# Tuning a minibinder against an anti-sigma factor antagonist

The target is an anti-sigma factor antagonist from Sphaerisporangium, or possibly one domain of it: MVYPARETGLEIQQRHVGACTVVEIAGELDMYAVPRLRATLDLALKARRPPCLVLDLGRAAFCDSLGLGLLVSTLNRVREAGGRLALVVGPGMISRLLAITNLDHHFETYATCEEAVAVVEAA

The starting binder has 77 residues and three helices: SEERVERARARYERQVAIIEAENRNGDGESPADAHLALLLAKLNLLLVLYEEAEEPDPEIDAAIAEVQRGVDAYLAR

Computed backbone of the complex, before any changes:
Amino acid sequence: MVYPARETGLEIQQRHVGACTVVEIAGELDMYAVPRLRATLDLALKARRPPCLVLDLGRAAFCDSLGLGLLVSTLNRVREAGGRLALVVGPGMISRLLAITNLDHHFETYATCEEAVAVVEAA
Amino acid sequence: SEERVERARARYERQVAIIEAENRNGDGESPADAHLALLLAKLNLLLVLYEEAEEPDPEIDAAIAEVQRGVDAYLAR
């Protein structure tokens, strides 16, 4: 059996907390990692309607344009489905990208996963 | 540093080349999605240029504003 290679250093973990799906992302979210995350998000969006989704990026050290594009398109898909999307964002590149582009006006961002889940679930 | 900027520029050029090749071959997404992809391809470079700049740079600020408008338009559809 061929061991799946860690081509980008991306680690994805998914869990359910009540009605919400929490997707934890660690490592680098670049052109090689995005297809794996997109596949995970596609399944999560189909698993429940309307979707309740938390993307925990607290351990994601890097995000390129394709990664950011996936976040933006995911927000659009969640909104079209009438759901909620929250991001967990620590200090770092992703937080700076959101601030410099004013995307922080579009995303609900929280410092901790616990806080994000509590808010998204209450809706 | 100059090395950080060079890496960011090279990444940008590769991303643009990929997007343009997909459009030429008809393998690309919708025109709106392709436009957003091109705007975002520049964003990592812009962040690096913004952070490495010793002084505010109107060209960098204008490019960031273009990305902001493009994202806002995409999300408004």
């Amino acid at each position: 059996m061929v061991y799946p290679a860690r081509e980008t250093g991306l680690e994805i973990q998914q869990r359910h907390v009540g009605a919400c799906t929490v997707v934890e992302i660690a490592g680098e979210l670049d052109m090689y990692a995005v297809p794996r995350l997109r596949a995970t998000l596609d399944l999560a969006l189909k698993a429940r309607r309307p979707p309740c989704l938390v993307l925990d990026l607290g351990r994601a050290a890097f995000c390129d344009s394709l990664g950011l594009g996936l976040l933006v398109s995911t927000l659009n898909r969640v909104r079209e489905a009438g759901g909620r999307l929250a991001l967990v964002v620590g200090p770092g590149m992703i937080s700076r990208l959101l601030a410099i582009t004013n995307l922080d006006h579009h995303f609900e961002t929280y410092a901790t996963c616990e806080e994000a889940v509590a808010v998204v679930e209450a809706a | 540093s100059e090395e950080r900027v060079e890496r960011a520029r090279a990444r940008y050029e590769r991303q643009v080349a990929i997007i343009e090749a997909e459009n030429r071959n008809g393998d690309g997404e919708s025109p709106a999605d392709a436009h957003l992809a091109l705007l975002l391809a520049k964003l990592n470079l812009l962040l690096v240029l913004y952070e490495e700049a010793e002084e505010p740079d109107p060209e960098i600020d204008a490019a960031i504003a273009e990305v902001q408008r493009g994202v806002d338009a995409y999300l408004a559809r």

Every structure and every effect on binding here comes from a computer prediction, not a measurement.

The site is mostly helical. Binder helix 1 meets the target around M31, F62, D64 and S65. Helix 2 lies across target S65, L68, V72, R96 and L97, while helix 3 covers target I100 through L103 and reaches V72, L75, N76 and H106.

Each mutant changes the binder and is compared with the baseline, the best design so far.

## 1. L75G

Here's the takeaway for L75G: predicted binding deteriorates. Binder L75 rests against target V72, L75 and H106. Glycine removes that side chain, and the binder can no longer be placed reliably, which suggests that this largely nonpolar patch needs covering. The leucine stays.

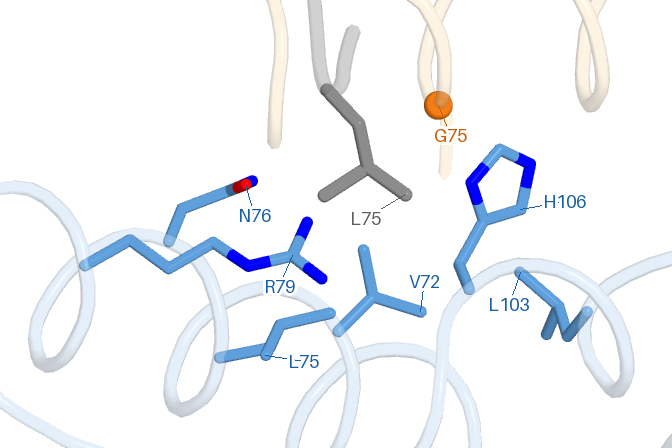
L75G beside target V72, L75, L103 and H106, with the old side chain gray, the new one orange and target residues blue. Dashes in these pictures mark polar contacts in a single prediction; the text goes by what most predictions agree on, which may be fewer bonds.

## 2. R11F and G28F

The predicted effect of R11F with G28F is favorable. In helix 1, binder R11 touches target F62 and forms a salt bridge with D64. Phenylalanine lies against both without the charge pairing, and binder N44 loses its hydrogen bond to the target S65 backbone. Binder loop position 28 makes no lasting contact either way, though an indirect contribution is possible. Both changes enter the baseline.

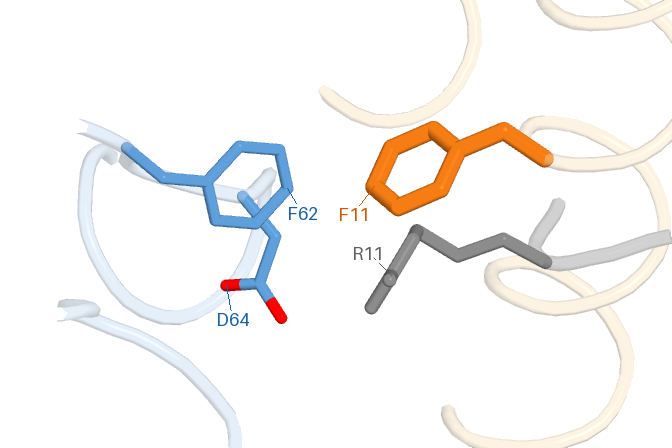
R11F beside target F62 and D64.

## 3. L75F

In this model, L75F appears to leave the binder better at binding the target. The ring keeps the contacts with target V72, L75 and H106 and adds L103, while binder D72 gains a hydrogen bond to target N102. Given the glycine result, a larger hydrophobic side chain probably fills this patch better. F75 carries forward.

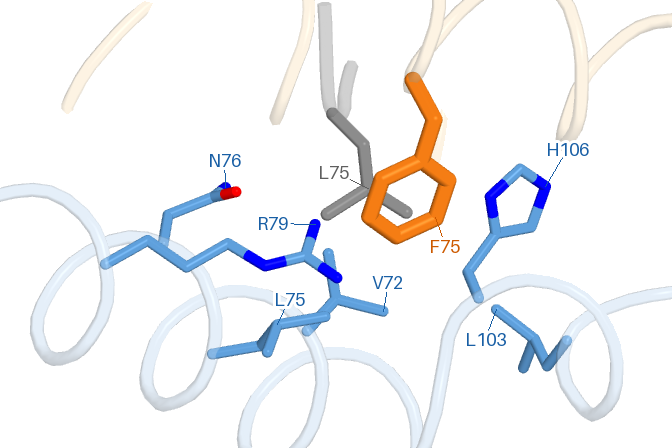
L75F among target V72, L75, L103 and H106.

## 4. F11R and Q68R

Swap in F11R and Q68R, and predicted binding ends up weaker. Binder R11 touches target F62 but loses D64. In helix 3, Q68 hydrogen-bonds to the target I100 backbone, and arginine extends that to A99, while binder V67 loses target T101. The pair alone cannot tell us which change is responsible, and neither is kept.

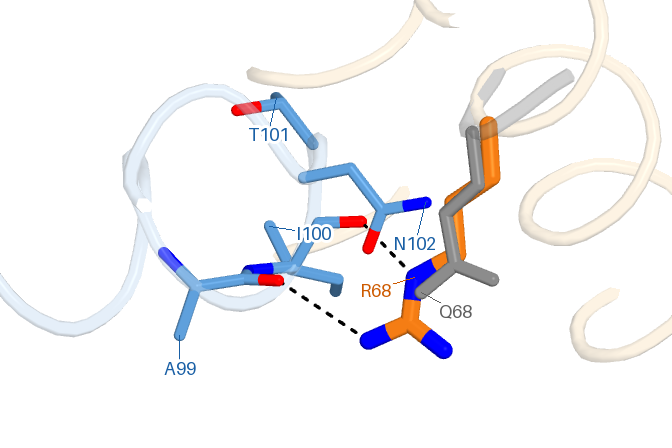
Q68R beside target A99, I100, T101 and N102.

## 5. F11R

The takeaway for F11R alone: computed binding deteriorates. Phenylalanine touches target F62 and D64, whereas arginine reaches only F62 and does not recover its original salt bridge. It seems to give up packing for nothing in return, which could also account for mutant 4. The baseline keeps F11.

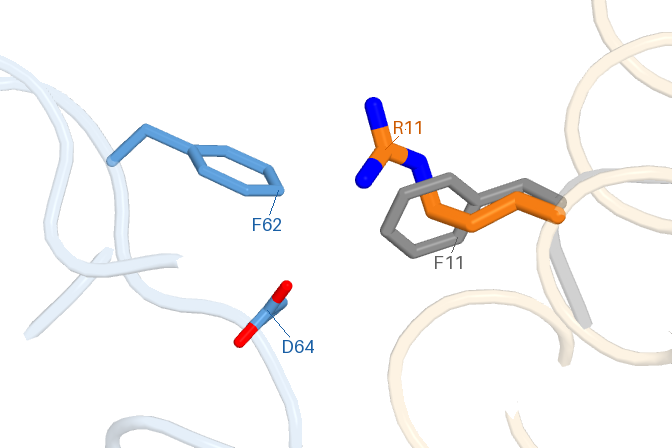
F11R beside target F62 and D64.

## 6. F11R and Q15N

The modelled effect of F11R with Q15N is strongly favorable. Asparagine, one carbon shorter than glutamine, keeps the hydrogen bonds to target D64 and S65 and adds contact with L66. Binder R11 now forms its salt bridge with target D64. Binder R14 also meets target M31, and I18 and I19 meet target L66, although binder L40 loses target S65 and L68.

Only Q15N separates this from mutant 5, so the shorter amide makes the difference, plausibly by letting helix 1 settle closer. Both changes are kept.

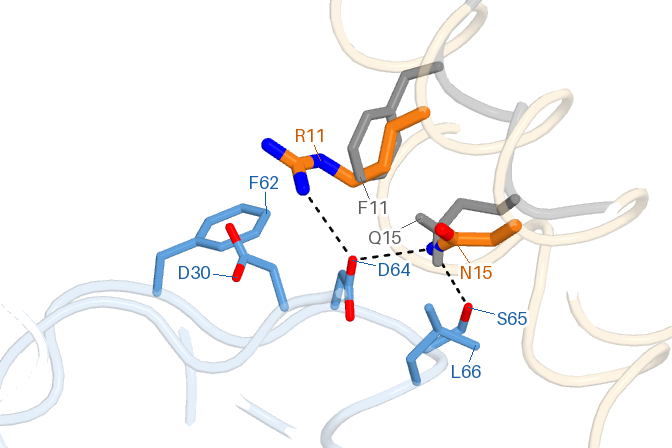
Q15N and F11R near target F62, D64, S65 and L66.

## 7. R11W and I64V

In this model, R11W with I64V appears to leave the binder worse at binding. Tryptophan touches target Y3 and D30 and hydrogen-bonds to D64, but gives up F62 and the salt bridge. In helix 3, the smaller valine still touches target I100. Lost charge pairing is a plausible cause, though the valine may contribute. Both are dropped.

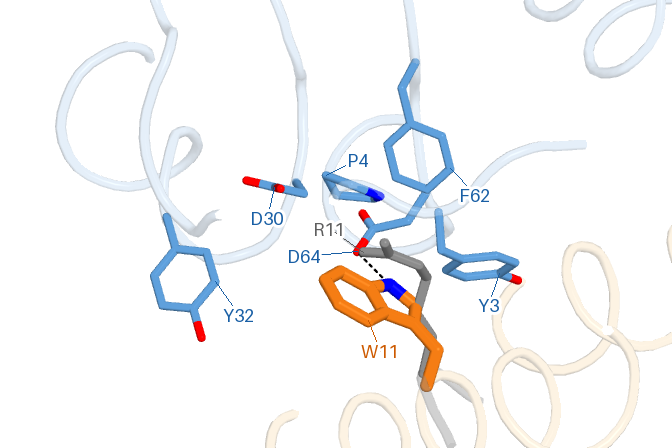
R11W near target Y3, D30, F62 and D64.

## 8. E29K

Swap in E29K and the design is predicted to bind much like the baseline. Binder loop residue E29 sits near the similarly negative target E80, and lysine turns that into a salt bridge. A charge pair on a flexible loop may be worth little when water competes for both partners. E29 stays.

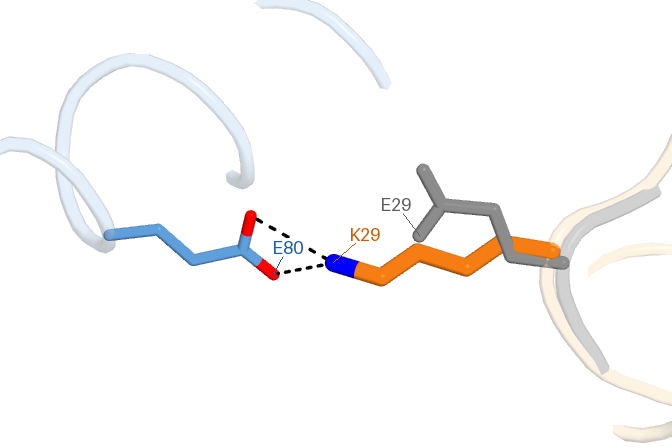
E29K beside target E80.

## 9. E51D and Y74Q

Here's the takeaway for E51D with Y74Q: predicted binding deteriorates sharply. In helix 2, aspartate preserves the salt bridge with target R96. In helix 3, Y74 leans on target V72 and hydrogen-bonds to N76, whereas glutamine only grazes N76. Binder L36 also loses target V72, and binder V71 and D72 lose packing against target N102. The contacts point toward the missing ring without isolating it. Neither change is kept.

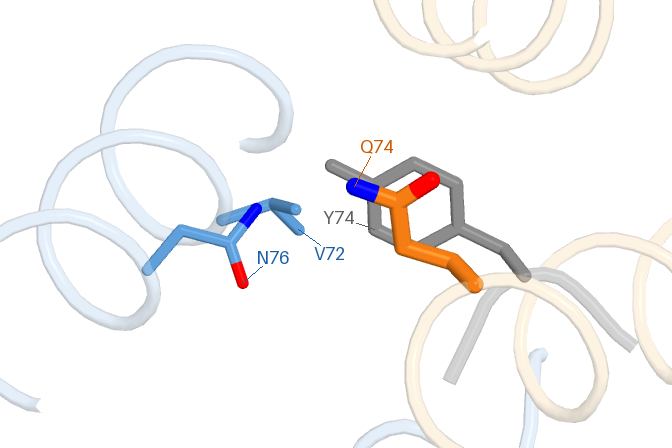
Y74Q beside target V72 and N76.

## 10. I64G and V71W

The computed effect of I64G with V71W is severely detrimental. Binder I64 normally covers target I100, and V71 fits against target N102 and L103. The mutant has no dependable bound arrangement to inspect. Glycine may strip away packing and loosen helix 3, tryptophan may be too bulky, or both. The baseline stands.

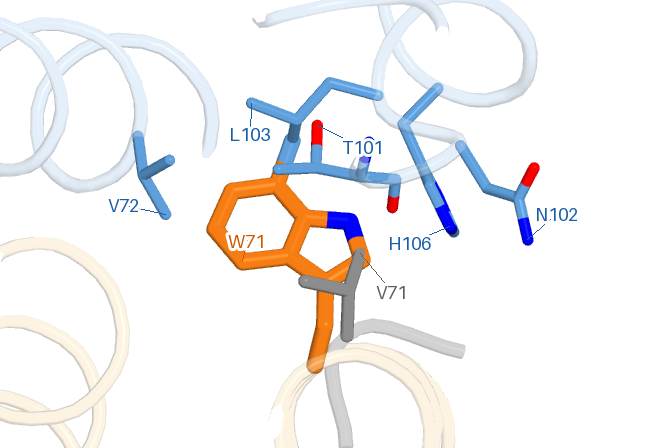
V71W among target V72, T101, N102, L103 and H106.

## 11. Q68L and Y74S

In this model, Q68L with Y74S appears to leave the binder far worse at binding, and its placement becomes uncertain. Leucine's side chain cannot replace the hydrogen bond from binder Q68 to the target I100 backbone. Serine is probably too short to span target V72 and N76 as tyrosine does. Either loss could matter, and both changes are discarded.

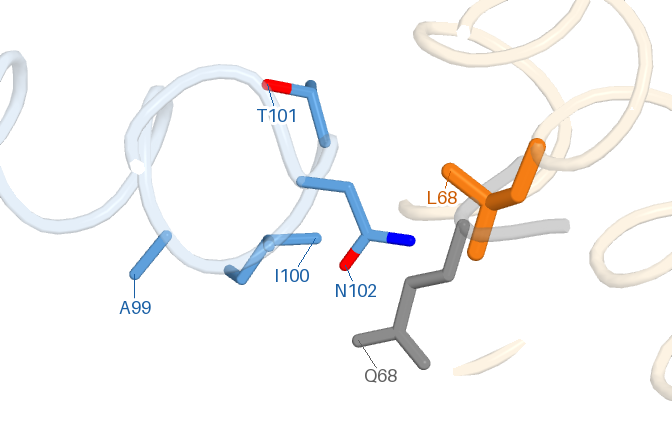
Q68L beside target A99, I100, T101 and N102.

## 12. R11Q and N15S

Swap in R11Q and N15S, and expected binding ends up much weaker. Binder Q11 holds no stable contact and S15 only brushes target S65, so the salt bridge to D64 and the hydrogen bonds to D64 and S65 disappear. Binder R14 and I18 lose their packing too, suggesting a wider loosening of helix 1. R11 and N15 stay.

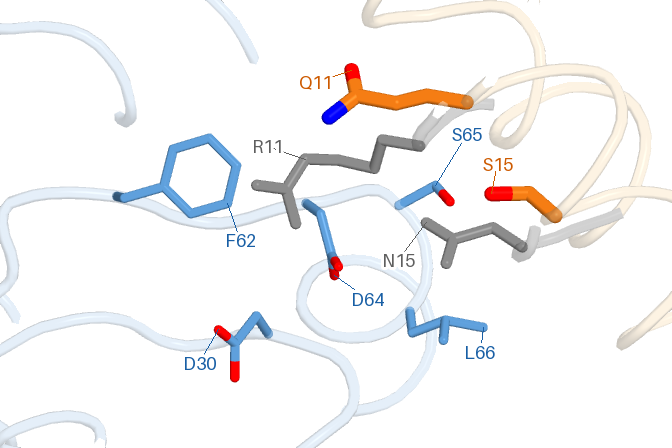
N15S and R11Q near target F62, D64, S65 and L66.

## 13. N44D

The takeaway for N44D: modelled binding improves. In helix 2, N44 touches target F62 and D64 and hydrogen-bonds to the backbone of C63 and S65. Aspartate concentrates on S65, bonding to both its backbone and its side chain. A charged acceptor may make those bonds strong enough to outweigh repulsion from nearby target D64. D44 joins the baseline.

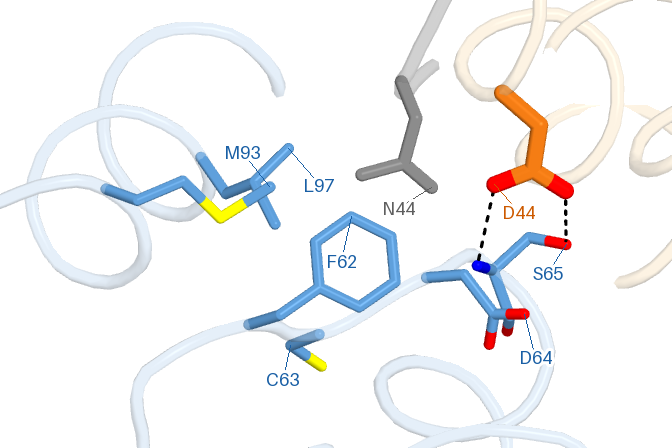
N44D near target F62, C63, D64 and S65.

## 14. R11Q and V71A

The predicted effect of R11Q with V71A is strongly detrimental. Glutamine gives up target F62 and D64 for a glancing touch on M31, and binder N15 loses its hydrogen bond to target D64. Alanine makes only faint contacts where valine sits against target N102 and L103. Two regions lose contacts at once, so the cost cannot be divided. Neither change is kept.

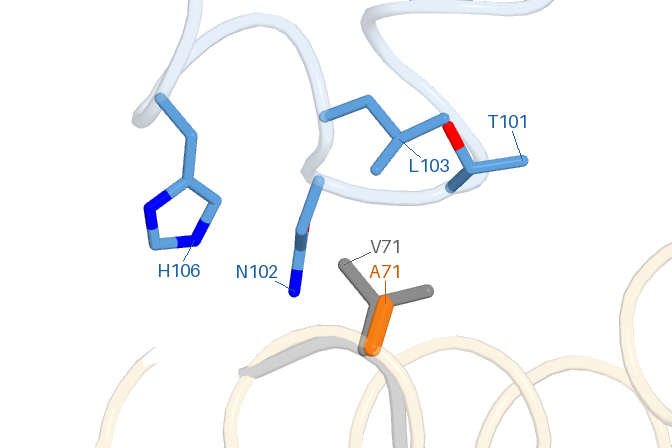
V71A beside target T101, N102, L103 and H106.

## 15. A41K

In this model, A41K appears to leave the binder worse at binding the target. Alanine in helix 2 just skims target S65, and lysine does little more with S65 and L66. Meanwhile, binder R11 loses target F62 and D64, salt bridge included. The long, positive side chain may be disturbing that arginine. A41 stays.

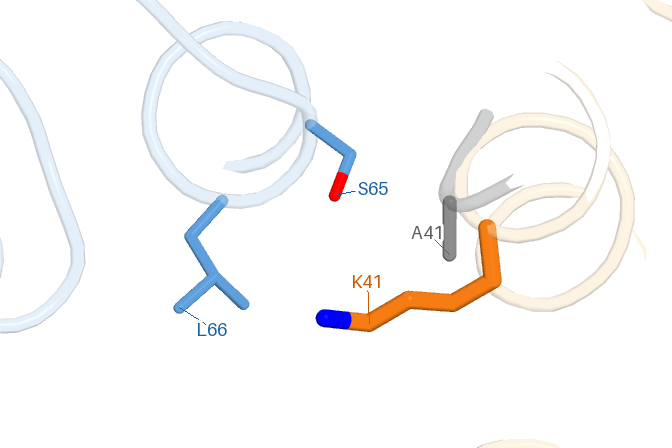
A41K beside target S65 and L66.

## 16. N15Q

Swap in N15Q and the result is a much weaker predicted binder. Glutamine loses the hydrogen bonds to target D64 and S65 and hardly meets L66. Binder R14 and I18 come off target M31, and I18 off L66 as well. The amide is the same, so length is the likely issue, as in mutant 6. N15 stays.

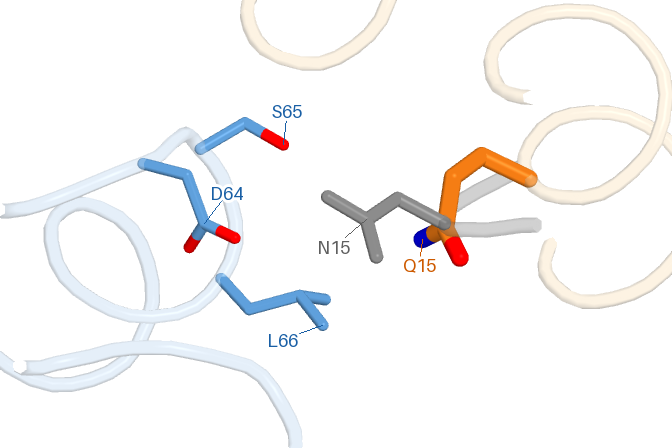
N15Q beside target D64, S65 and L66.

## 17. R24E

Here's the takeaway for R24E: predicted binding holds about steady. Neither residue at this helix 1 position makes a persistent target contact, which probably explains why reversing the charge matters so little. The baseline keeps R24.

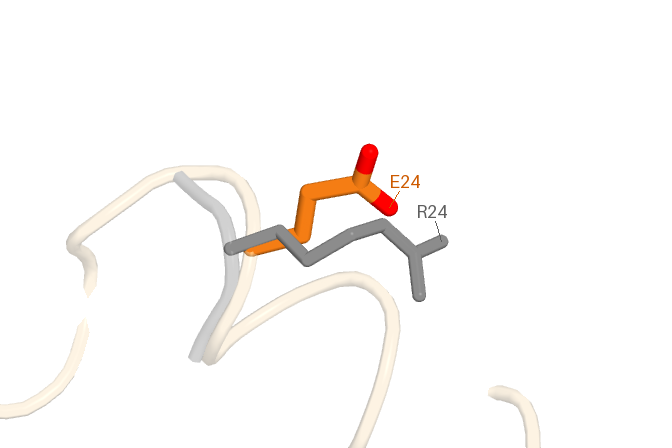
R24E, with no target residue close enough to draw.

## 18. L43G and Q68R

The computed effect of L43G with Q68R is favorable. Binder R68 hydrogen-bonds to the backbone of target A99 as well as I100. In helix 2, glycine gives up most of leucine's contact with target T101, but binder L40 now reaches T101 and L103. The gain comes despite binder R11 losing its salt bridge and D44 its bonds to target S65. Removing bulk may let the binder reseat, though neither change can take sole credit. Both carry forward.

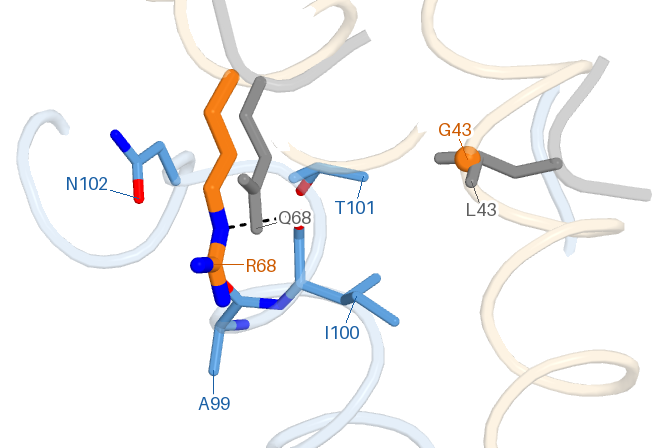
Q68R and L43G near target A99, I100, T101 and N102.

## 19. G43L and V71I

In this model, G43L with V71I appears to leave the binder far worse at binding. Both larger side chains press on target T101, while binder L40 loses T101 and L103. The return of R11's salt bridge and D44's bond to the target S65 backbone does not compensate. Crowding around target T101 is one possible reading, with either change or both responsible. Neither is kept.

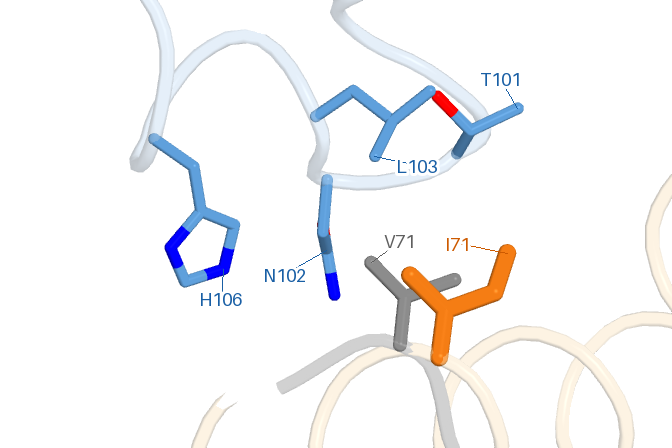
V71I beside target T101, N102, L103 and H106.

## The best design

Mutant 18 is the best overall: SEERVERARARYERNVAIIEAENRNGDFESPADAHLALLLAKGDLLLVLYEEAEEPDPEIDAAIAEVRRGVDAYFAR

It differs from the start by Q15N, G28F, L43G, N44D, Q68R and L75F. It is predicted to bind far better, with a confidently modelled interface.

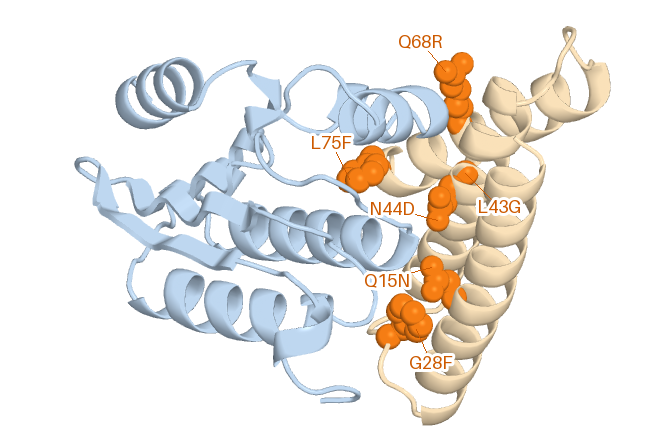
The final complex, with the target pale blue, the binder pale orange and side chains that differ from the start as orange spheres.

## What this target wants

Around target D64, S65 and L66, the predictions favor polar side chains of a particular length. Asparagine at binder position 15 does far better than glutamine, and aspartate at 44 beats asparagine. Arginine at 11 suits target F62 and D64 when paired with N15, although its salt bridge is absent from the final model.

Across target V72, L75, L103 and H106, they favor hydrophobic cover, most clearly phenylalanine at binder position 75. Paired changes give less direct support for tyrosine at 74, valine at 71 and isoleucine at 64. The backbone of target A99 and I100 appears to suit a hydrogen-bond donor at binder position 68, with arginine favored alongside glycine at 43.

The predictions argue against glycine at binder position 75, lysine at 41, and adding bulk at 43 and 71 together. Reversing the charge at peripheral positions 24 or 29 offers no clear predicted gain.